Substitutions in a minibinder against a Wallemia mellicola acyltransferase

The target is an acyltransferase from Wallemia mellicola.

Target sequence: MSLSYAEYHDERQLSDIMDLIDSELSEPYINMTYRYFLHTWPQLTFLAYDHTKAVGVVVCKQERHKSGLMRGYIAMLSVRSEYRKKGIATKLVRMAIDEMISTGAEEIILETEVDNNTSIAFYKRLGFMREKRLYRFYMNGKDAYRLCLPVSPNEDAYT

Starting minibinder: RRERQYYLFMDSDGDVSLYRVDDDGRLRPVPIDDDETRRLRKLARRHPRPPPVLVLPIPYRER

Predicted complex (target, then binder):
Amino acid sequence: MSLSYAEYHDERQLSDIMDLIDSELSEPYINMTYRYFLHTWPQLTFLAYDHTKAVGVVVCKQERHKSGLMRGYIAMLSVRSEYRKKGIATKLVRMAIDEMISTGAEEIILETEVDNNTSIAFYKRLGFMREKRLYRFYMNGKDAYRLCLPVSPNEDAYT
Amino acid sequence: RRERQYYLFMDSDGDVSLYRVDDDGRLRPVPIDDDETRRLRKLARRHPRPPPVLVLPIPYRER
Repeated sequence: MSLSYAEYHDERQLSDIMDLIDSELSEPYINMTYRYFLHTWPQLTFLAYDHTKAVGVVVCKQERHKSGLMRGYIAMLSVRSEYRKKGIATKLVRMAIDEMISTGAEEIILETEVDNNTSIAFYKRLGFMREKRLYRFYMNGKDAYRLCLPVSPNEDAYT
Repeated sequence: RRERQYYLFMDSDGDVSLYRVDDDGRLRPVPIDDDETRRLRKLARRHPRPPPVLVLPIPYRER
């Protein structure tokens, strides 16, 4: 096994990303959902490879929130089941967080099902905190937690 | 002759944006003013808001 990581930069990678994400969903996203993220924020999508095989992906966006804060958002994360528990998801999310911070993110958020204890524990280990509960957020009627990683500009970002 | 395809997106905070699909298959943002934004948000809010984003194909005319 020879893991490597790269930014999304080629539309031919779209089908690999869709395959990685759709297999984890009870209701697959439509093609335009992927294009929205990948066209607008290609630099915020990272893939993990085993040689030439795509085995993991994280898809994000970043834009200024109405509160005035620059907000990063982790939209999608998937690692093939046979490649789990090898630190791939951690590396992908760390790469995304680092890029969002480097472009000025002041907080990073995501949503996860309230019953998904594995996901909640994973993000808590990365420094995310539960911010709020979103009522009937998912199509199946389940609530979500919004998890938040607050970010302070480092001391090198002087006024 | 061919009608352009338009898509309305609404994020998890309820903010909307409008895009068209160009001949090359790429999404291009369509500028919308505050009145049109309020109208399109009202339209989008009639739908369930699935994460990570609501995607709604809509008929639209830019002129």

All structures and effects on binding are computed predictions, plausible but not measured.

1. D11V and S12R together give a large predicted loss against the starting binder, the first reference. In the reference, strand residue D11 forms a salt bridge with target K61, and loop residue S12 hydrogen-bonds to target E111 and rests against F137. The variant cannot be placed reliably, so its contacts are unknown, and neither substitution can be blamed alone.

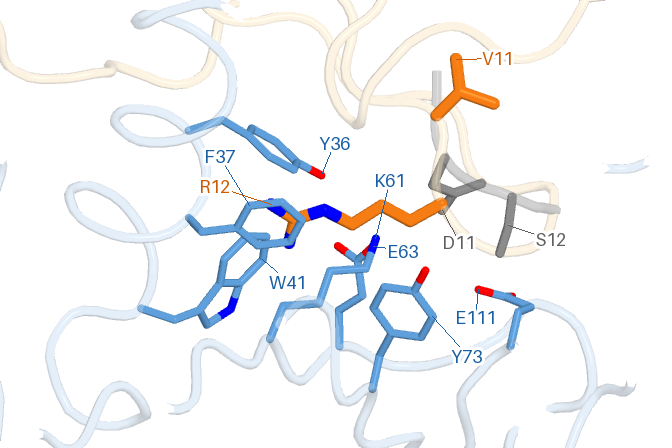
D11V and S12R overlaid on the reference pose near target K61, E63 and E111, with old side chains gray, new ones orange and target residues blue. Each close-up shows one of several predicted models, with close polar atoms joined by dashes; only those that persist from model to model count as bonds in the text.

2. With P52Y, predicted affinity falls. This binder loop proline sits among target Y29, T33, F37, Y73 and A75. Tyrosine lies against target Y29, A75 and M76, with backbone hydrogen bonds to Y29 and Y73, but gives up T33 and F37. Elsewhere, binder F9 leaves target M32, and binder D11 loses its salt bridge. The larger ring may fit this pocket poorly.

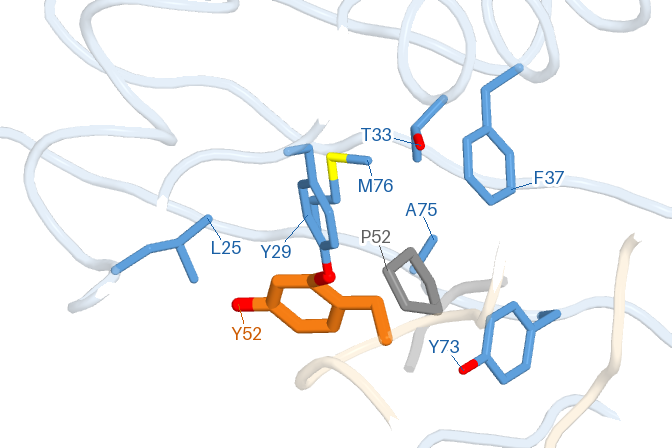
P52Y among target Y29, T33, F37, Y73, A75 and M76.

3. R49E, in the same loop, brings a predicted loss. The arginine only grazes target F137, and glutamate finds no lasting partner. The substitution reverses a charge, but the contacts do not explain the result.

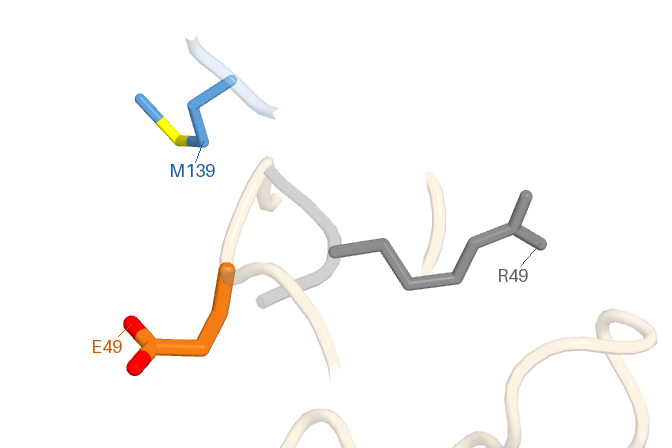
R49E near target M139, with the old binder overlaid on the new pose.

4. P52A leaves predicted affinity about level. Alanine packs only against target A75, with backbone hydrogen bonds to target Y29 and Y73. Binder F9 and D11 lose the same contacts as in design 2, which suggests that the penalty there comes from tyrosine's bulk more than from those losses. The reference keeps proline.

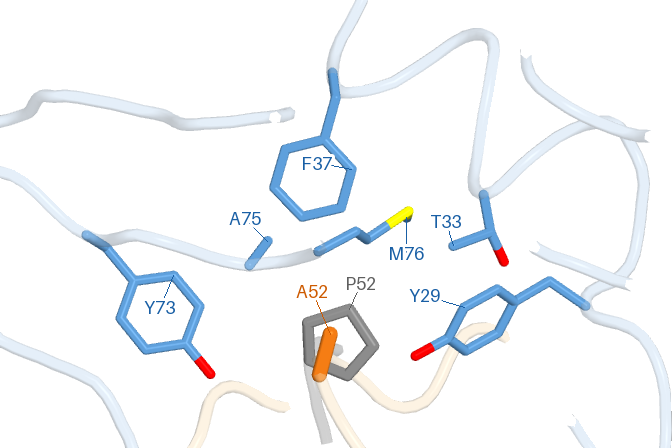
P52A among target Y29, T33, F37, Y73 and A75.

5. L27V, in the binder's third strand, lowers predicted affinity. Leucine lies against M32 and R35 of a target helix and makes a backbone hydrogen bond to target H39. Valine keeps only M32, probably because it is too short to span this surface. Binder D11 also loses its salt bridge, and new contacts from binder V21 and P51 do not appear to compensate.

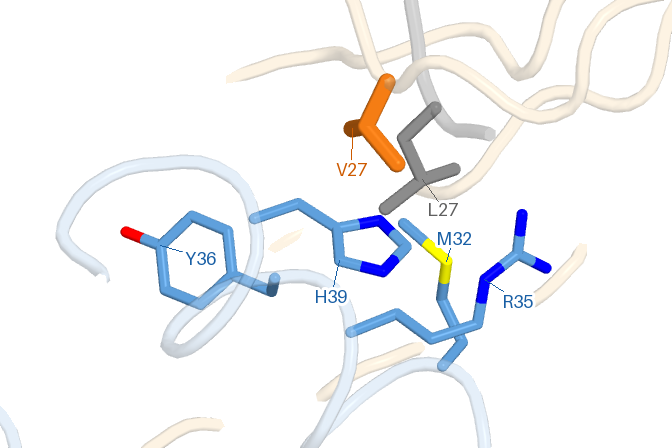
L27V beside target M32, R35, Y36 and H39.

6. Pairing L27V with V53L also yields a predicted loss. Binder V27 again reaches only target M32. In the binder loop, V53 touches both target Y36 and F37, whereas leucine retains Y36 alone. Since L27V is unfavorable by itself, the design shows only that V53L does not rescue it.

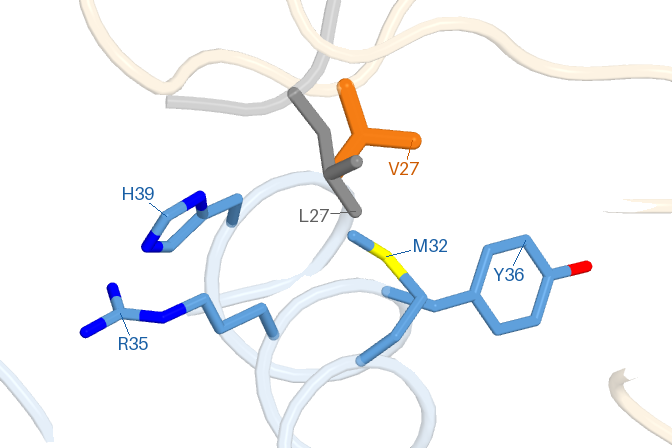
L27V in the double substitution, beside target M32, R35, Y36 and H39.

7. Y19H, in the second strand, produces a predicted gain and becomes the reference. Tyrosine packs against target Y36, while the smaller histidine just brushes target Y36 and T40. No firm new contact accounts for the gain; a smaller ring may simply be easier to accommodate beside this helix.

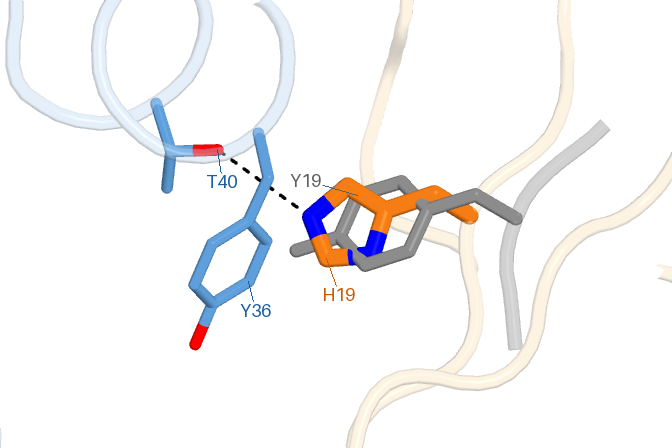
Y19H near target Y36 and T40.

8. P51A makes little difference to predicted affinity and is not carried forward. Alanine rests against target F137 and Y138, just as the loop proline does. A small nonpolar side chain seems sufficient for this aromatic patch, even without proline's restraint on the backbone.

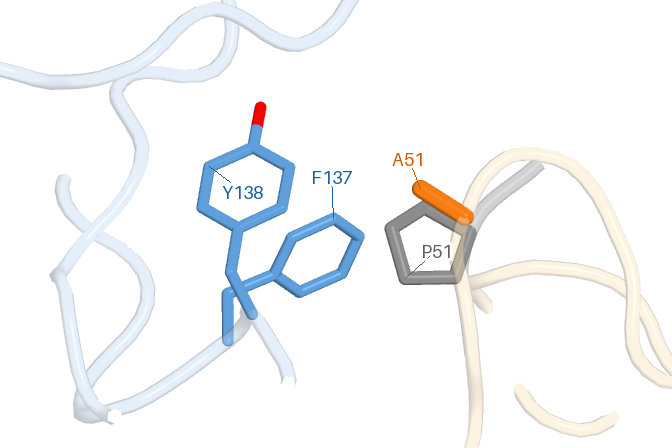
P51A beside target F137 and Y138.

9. With L27K, predicted affinity falls. In the current reference, leucine contacts target M32 and H39 and has its backbone hydrogen bond to H39. Lysine trades all of these for a hydrogen bond to target T40. A flexible, charged side chain is apparently a poor replacement for nonpolar packing along this helix.

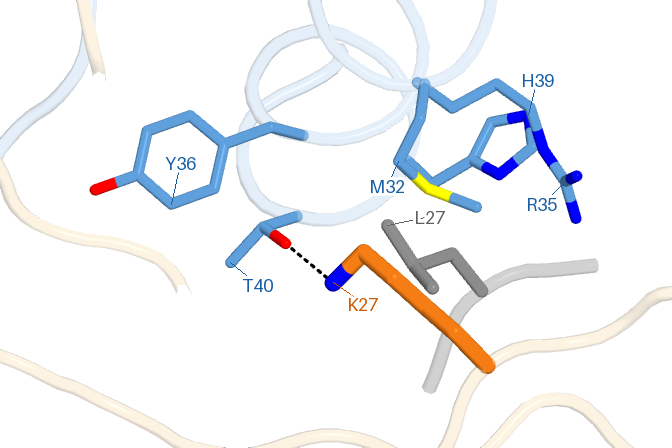
L27K near target M32, H39 and T40.

10. R26Q with L27W causes a large predicted loss. Binder R26 lightly touches target H39, and glutamine makes no stable contact. Tryptophan spreads over target M32, R35, Y36 and H39, but the backbone hydrogen bond to H39 disappears. Its bulk may displace the binder strand despite the broader contact, although R26Q could also contribute.

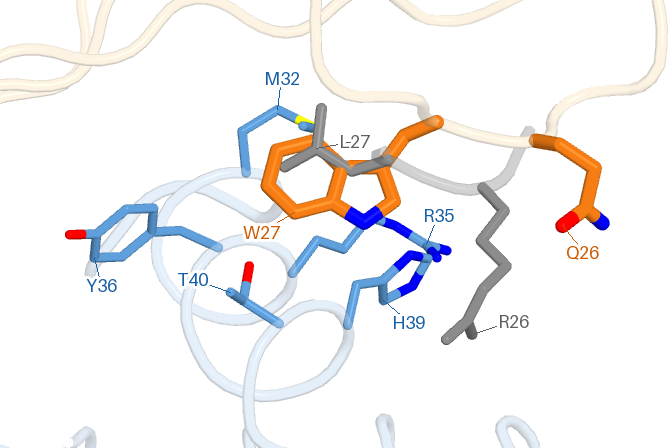
R26Q and L27W beside target M32, R35, Y36 and H39.

11. D15R, in the second strand, raises predicted affinity and joins the reference. Aspartate only skims target H65 and K66, whereas arginine lies along target E63 and forms a salt bridge with it. The longer, positive side chain plausibly suits this acidic residue, enough to outweigh the lost hydrogen bond between binder D13 and target H65.

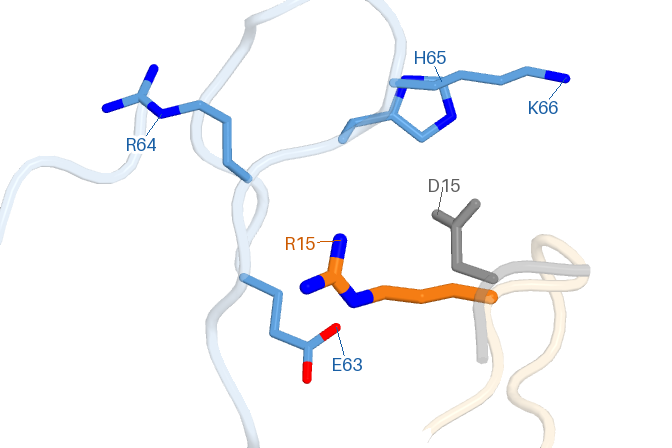
D15R near target E63, H65 and K66.

12. K42A and V55T together give a predicted gain, and both are kept. Position 42, in the binder helix, has no lasting target contact before or after. In the fourth strand, threonine preserves valine's packing against target I30 and M32 and hydrogen-bonds to T33. Binder V21 replaces F9 against target M32, and binder L27 stops packing against target H39. Adding a hydroxyl at similar size is a plausible source of the gain, but neither substitution is tested alone.

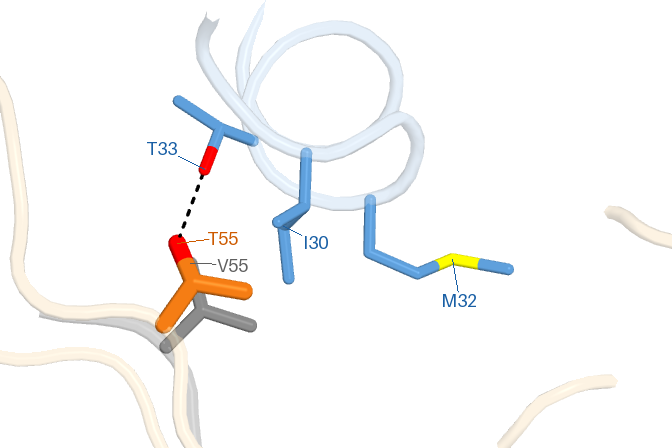
V55T beside target I30, M32 and T33.

13. R26Y plus L27S results in a predicted loss. Tyrosine lies against target H39, as arginine now does in the reference. Serine keeps the backbone hydrogen bond to target H39 but loses leucine's packing against M32, R35 and Y36. That missing nonpolar contact is the likelier cause, in line with designs 5 and 9, though the pair is not separated.

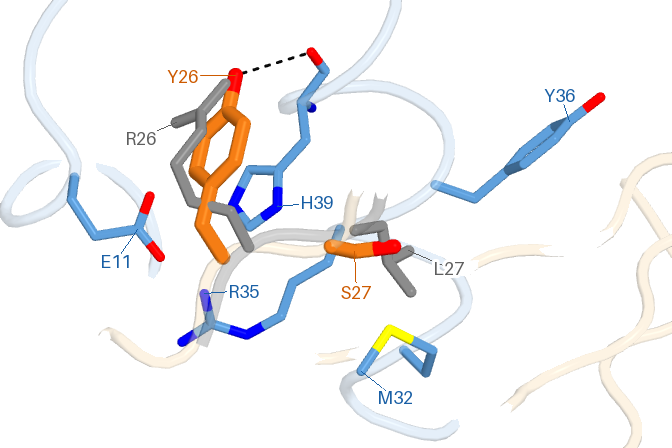
R26Y and L27S near target M32, R35, Y36 and H39.

14. With S17M and R26H, predicted affinity falls sharply. In the second strand, serine grazes target Y36, and methionine makes only glancing contact with target Y36 and E63. Histidine keeps little of arginine's contact with target H39. Binder L27 loses its backbone hydrogen bond, while binder V21 and P51 leave target M32 and F137, respectively. These scattered losses suggest a shifted pose, which either substitution could cause.

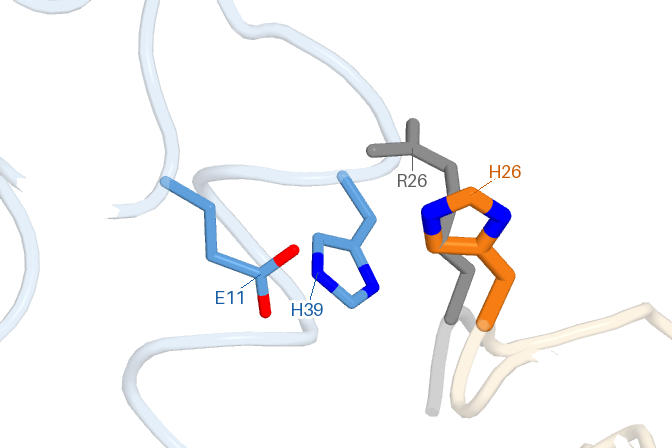
R26H near target E11 and H39.

15. V53Y leads to a large predicted loss. Valine sits against target Y36 and F37. Tyrosine leaves Y36 and reaches target Y29, F37, Y73 and A75, hydrogen-bonding to the A75 backbone. These residues already surround binder P52, so the ring probably crowds its neighbor. Consistent with this, binder P52 loses target T33, and binder V21 and P48 also lose their packing.

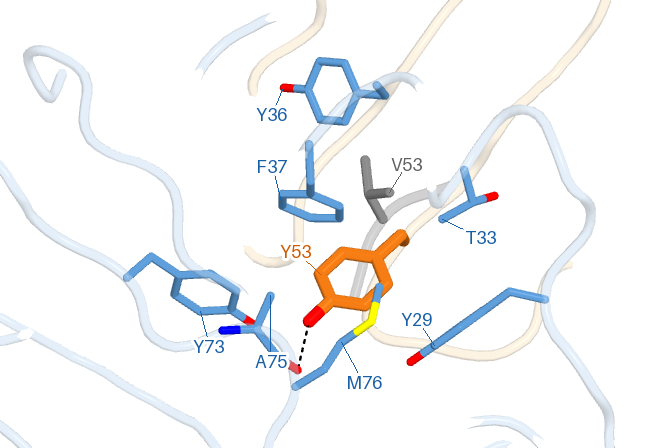
V53Y among target Y29, Y36, F37, Y73 and A75.

16. With R49Y and P50L, predicted affinity rises, and both enter the reference. Tyrosine packs against target F137, which arginine hardly reaches. Leucine maintains proline's contact with target M139, while binder P48 loses its own. Aromatic and aliphatic side chains plausibly suit this nonpolar target loop, but the share due to each is unknown.

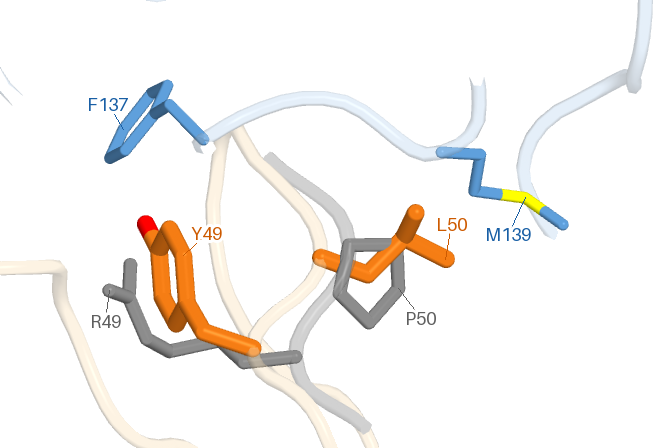
R49Y and P50L beside target F137 and M139.

17. Y7W combined with R26A gives a predicted loss. In the first strand, tryptophan keeps tyrosine's contact with target M32 and adds target Y29, which binder P57 now also touches. However, binder P52 loses target Y29, and binder T55 loses target I30. Alanine scarcely reaches target H39, where arginine packs. The larger ring, the shorter side chain or both may be responsible.

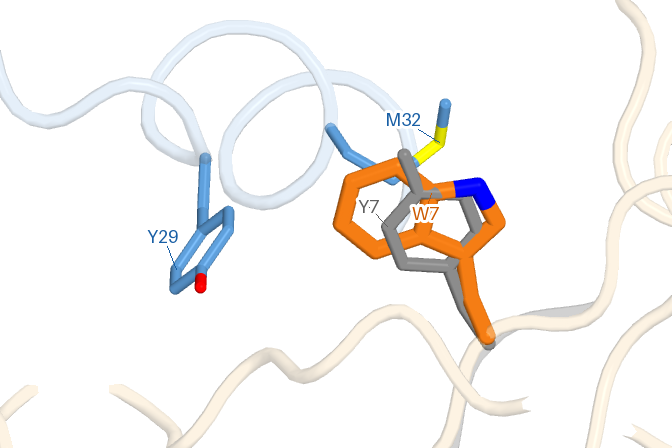
Y7W near target Y29 and M32.

Design 16 is the best overall, with a large predicted gain over the start and a confidently modelled interface. It carries D15R, Y19H, K42A, R49Y, P50L and V55T.

Final sequence: RRERQYYLFMDSDGRVSLHRVDDDGRLRPVPIDDDETRRLRALARRHPYLPPVLTLPIPYRER

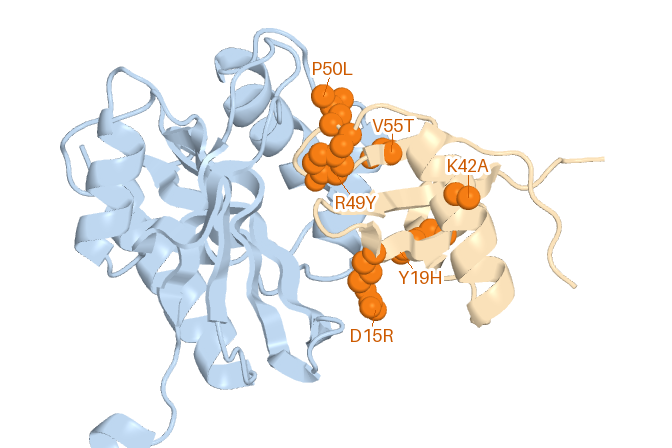
The final complex, with the target pale blue, the binder pale orange and side chains that differ from the start as orange spheres.

The predictions favor a binder that covers the target surface from Y29 to H39 with closely fitted side chains. Binder position 27 does best as leucine, which combines nonpolar packing with a backbone hydrogen bond to target H39. Proline or alanine suits binder position 52, and valine suits 53. Threonine at 55 fits beside target T33, and histidine is preferred to tyrosine at binder position 19. Binder Y7 and R26 also contact this surface, though neither is varied alone.

On target F137, Y138 and M139, the favored binder loop offers tyrosine at 49, leucine at 50 and a small nonpolar residue at 51. The charged region is met by complementary partners: binder R15 with target E63, binder D11 with target K61, binder D13 with target R71 and R146, and binder S12 with target E111 and R146.

The predictions disfavor tyrosine at binder position 52 or 53, glutamate at 49 and the D11V and S12R pair. Every design with a shorter, charged or bulkier residue at 27 also loses predicted affinity. Where a compact side chain already fits, reaching more target residues with a large ring is not favored.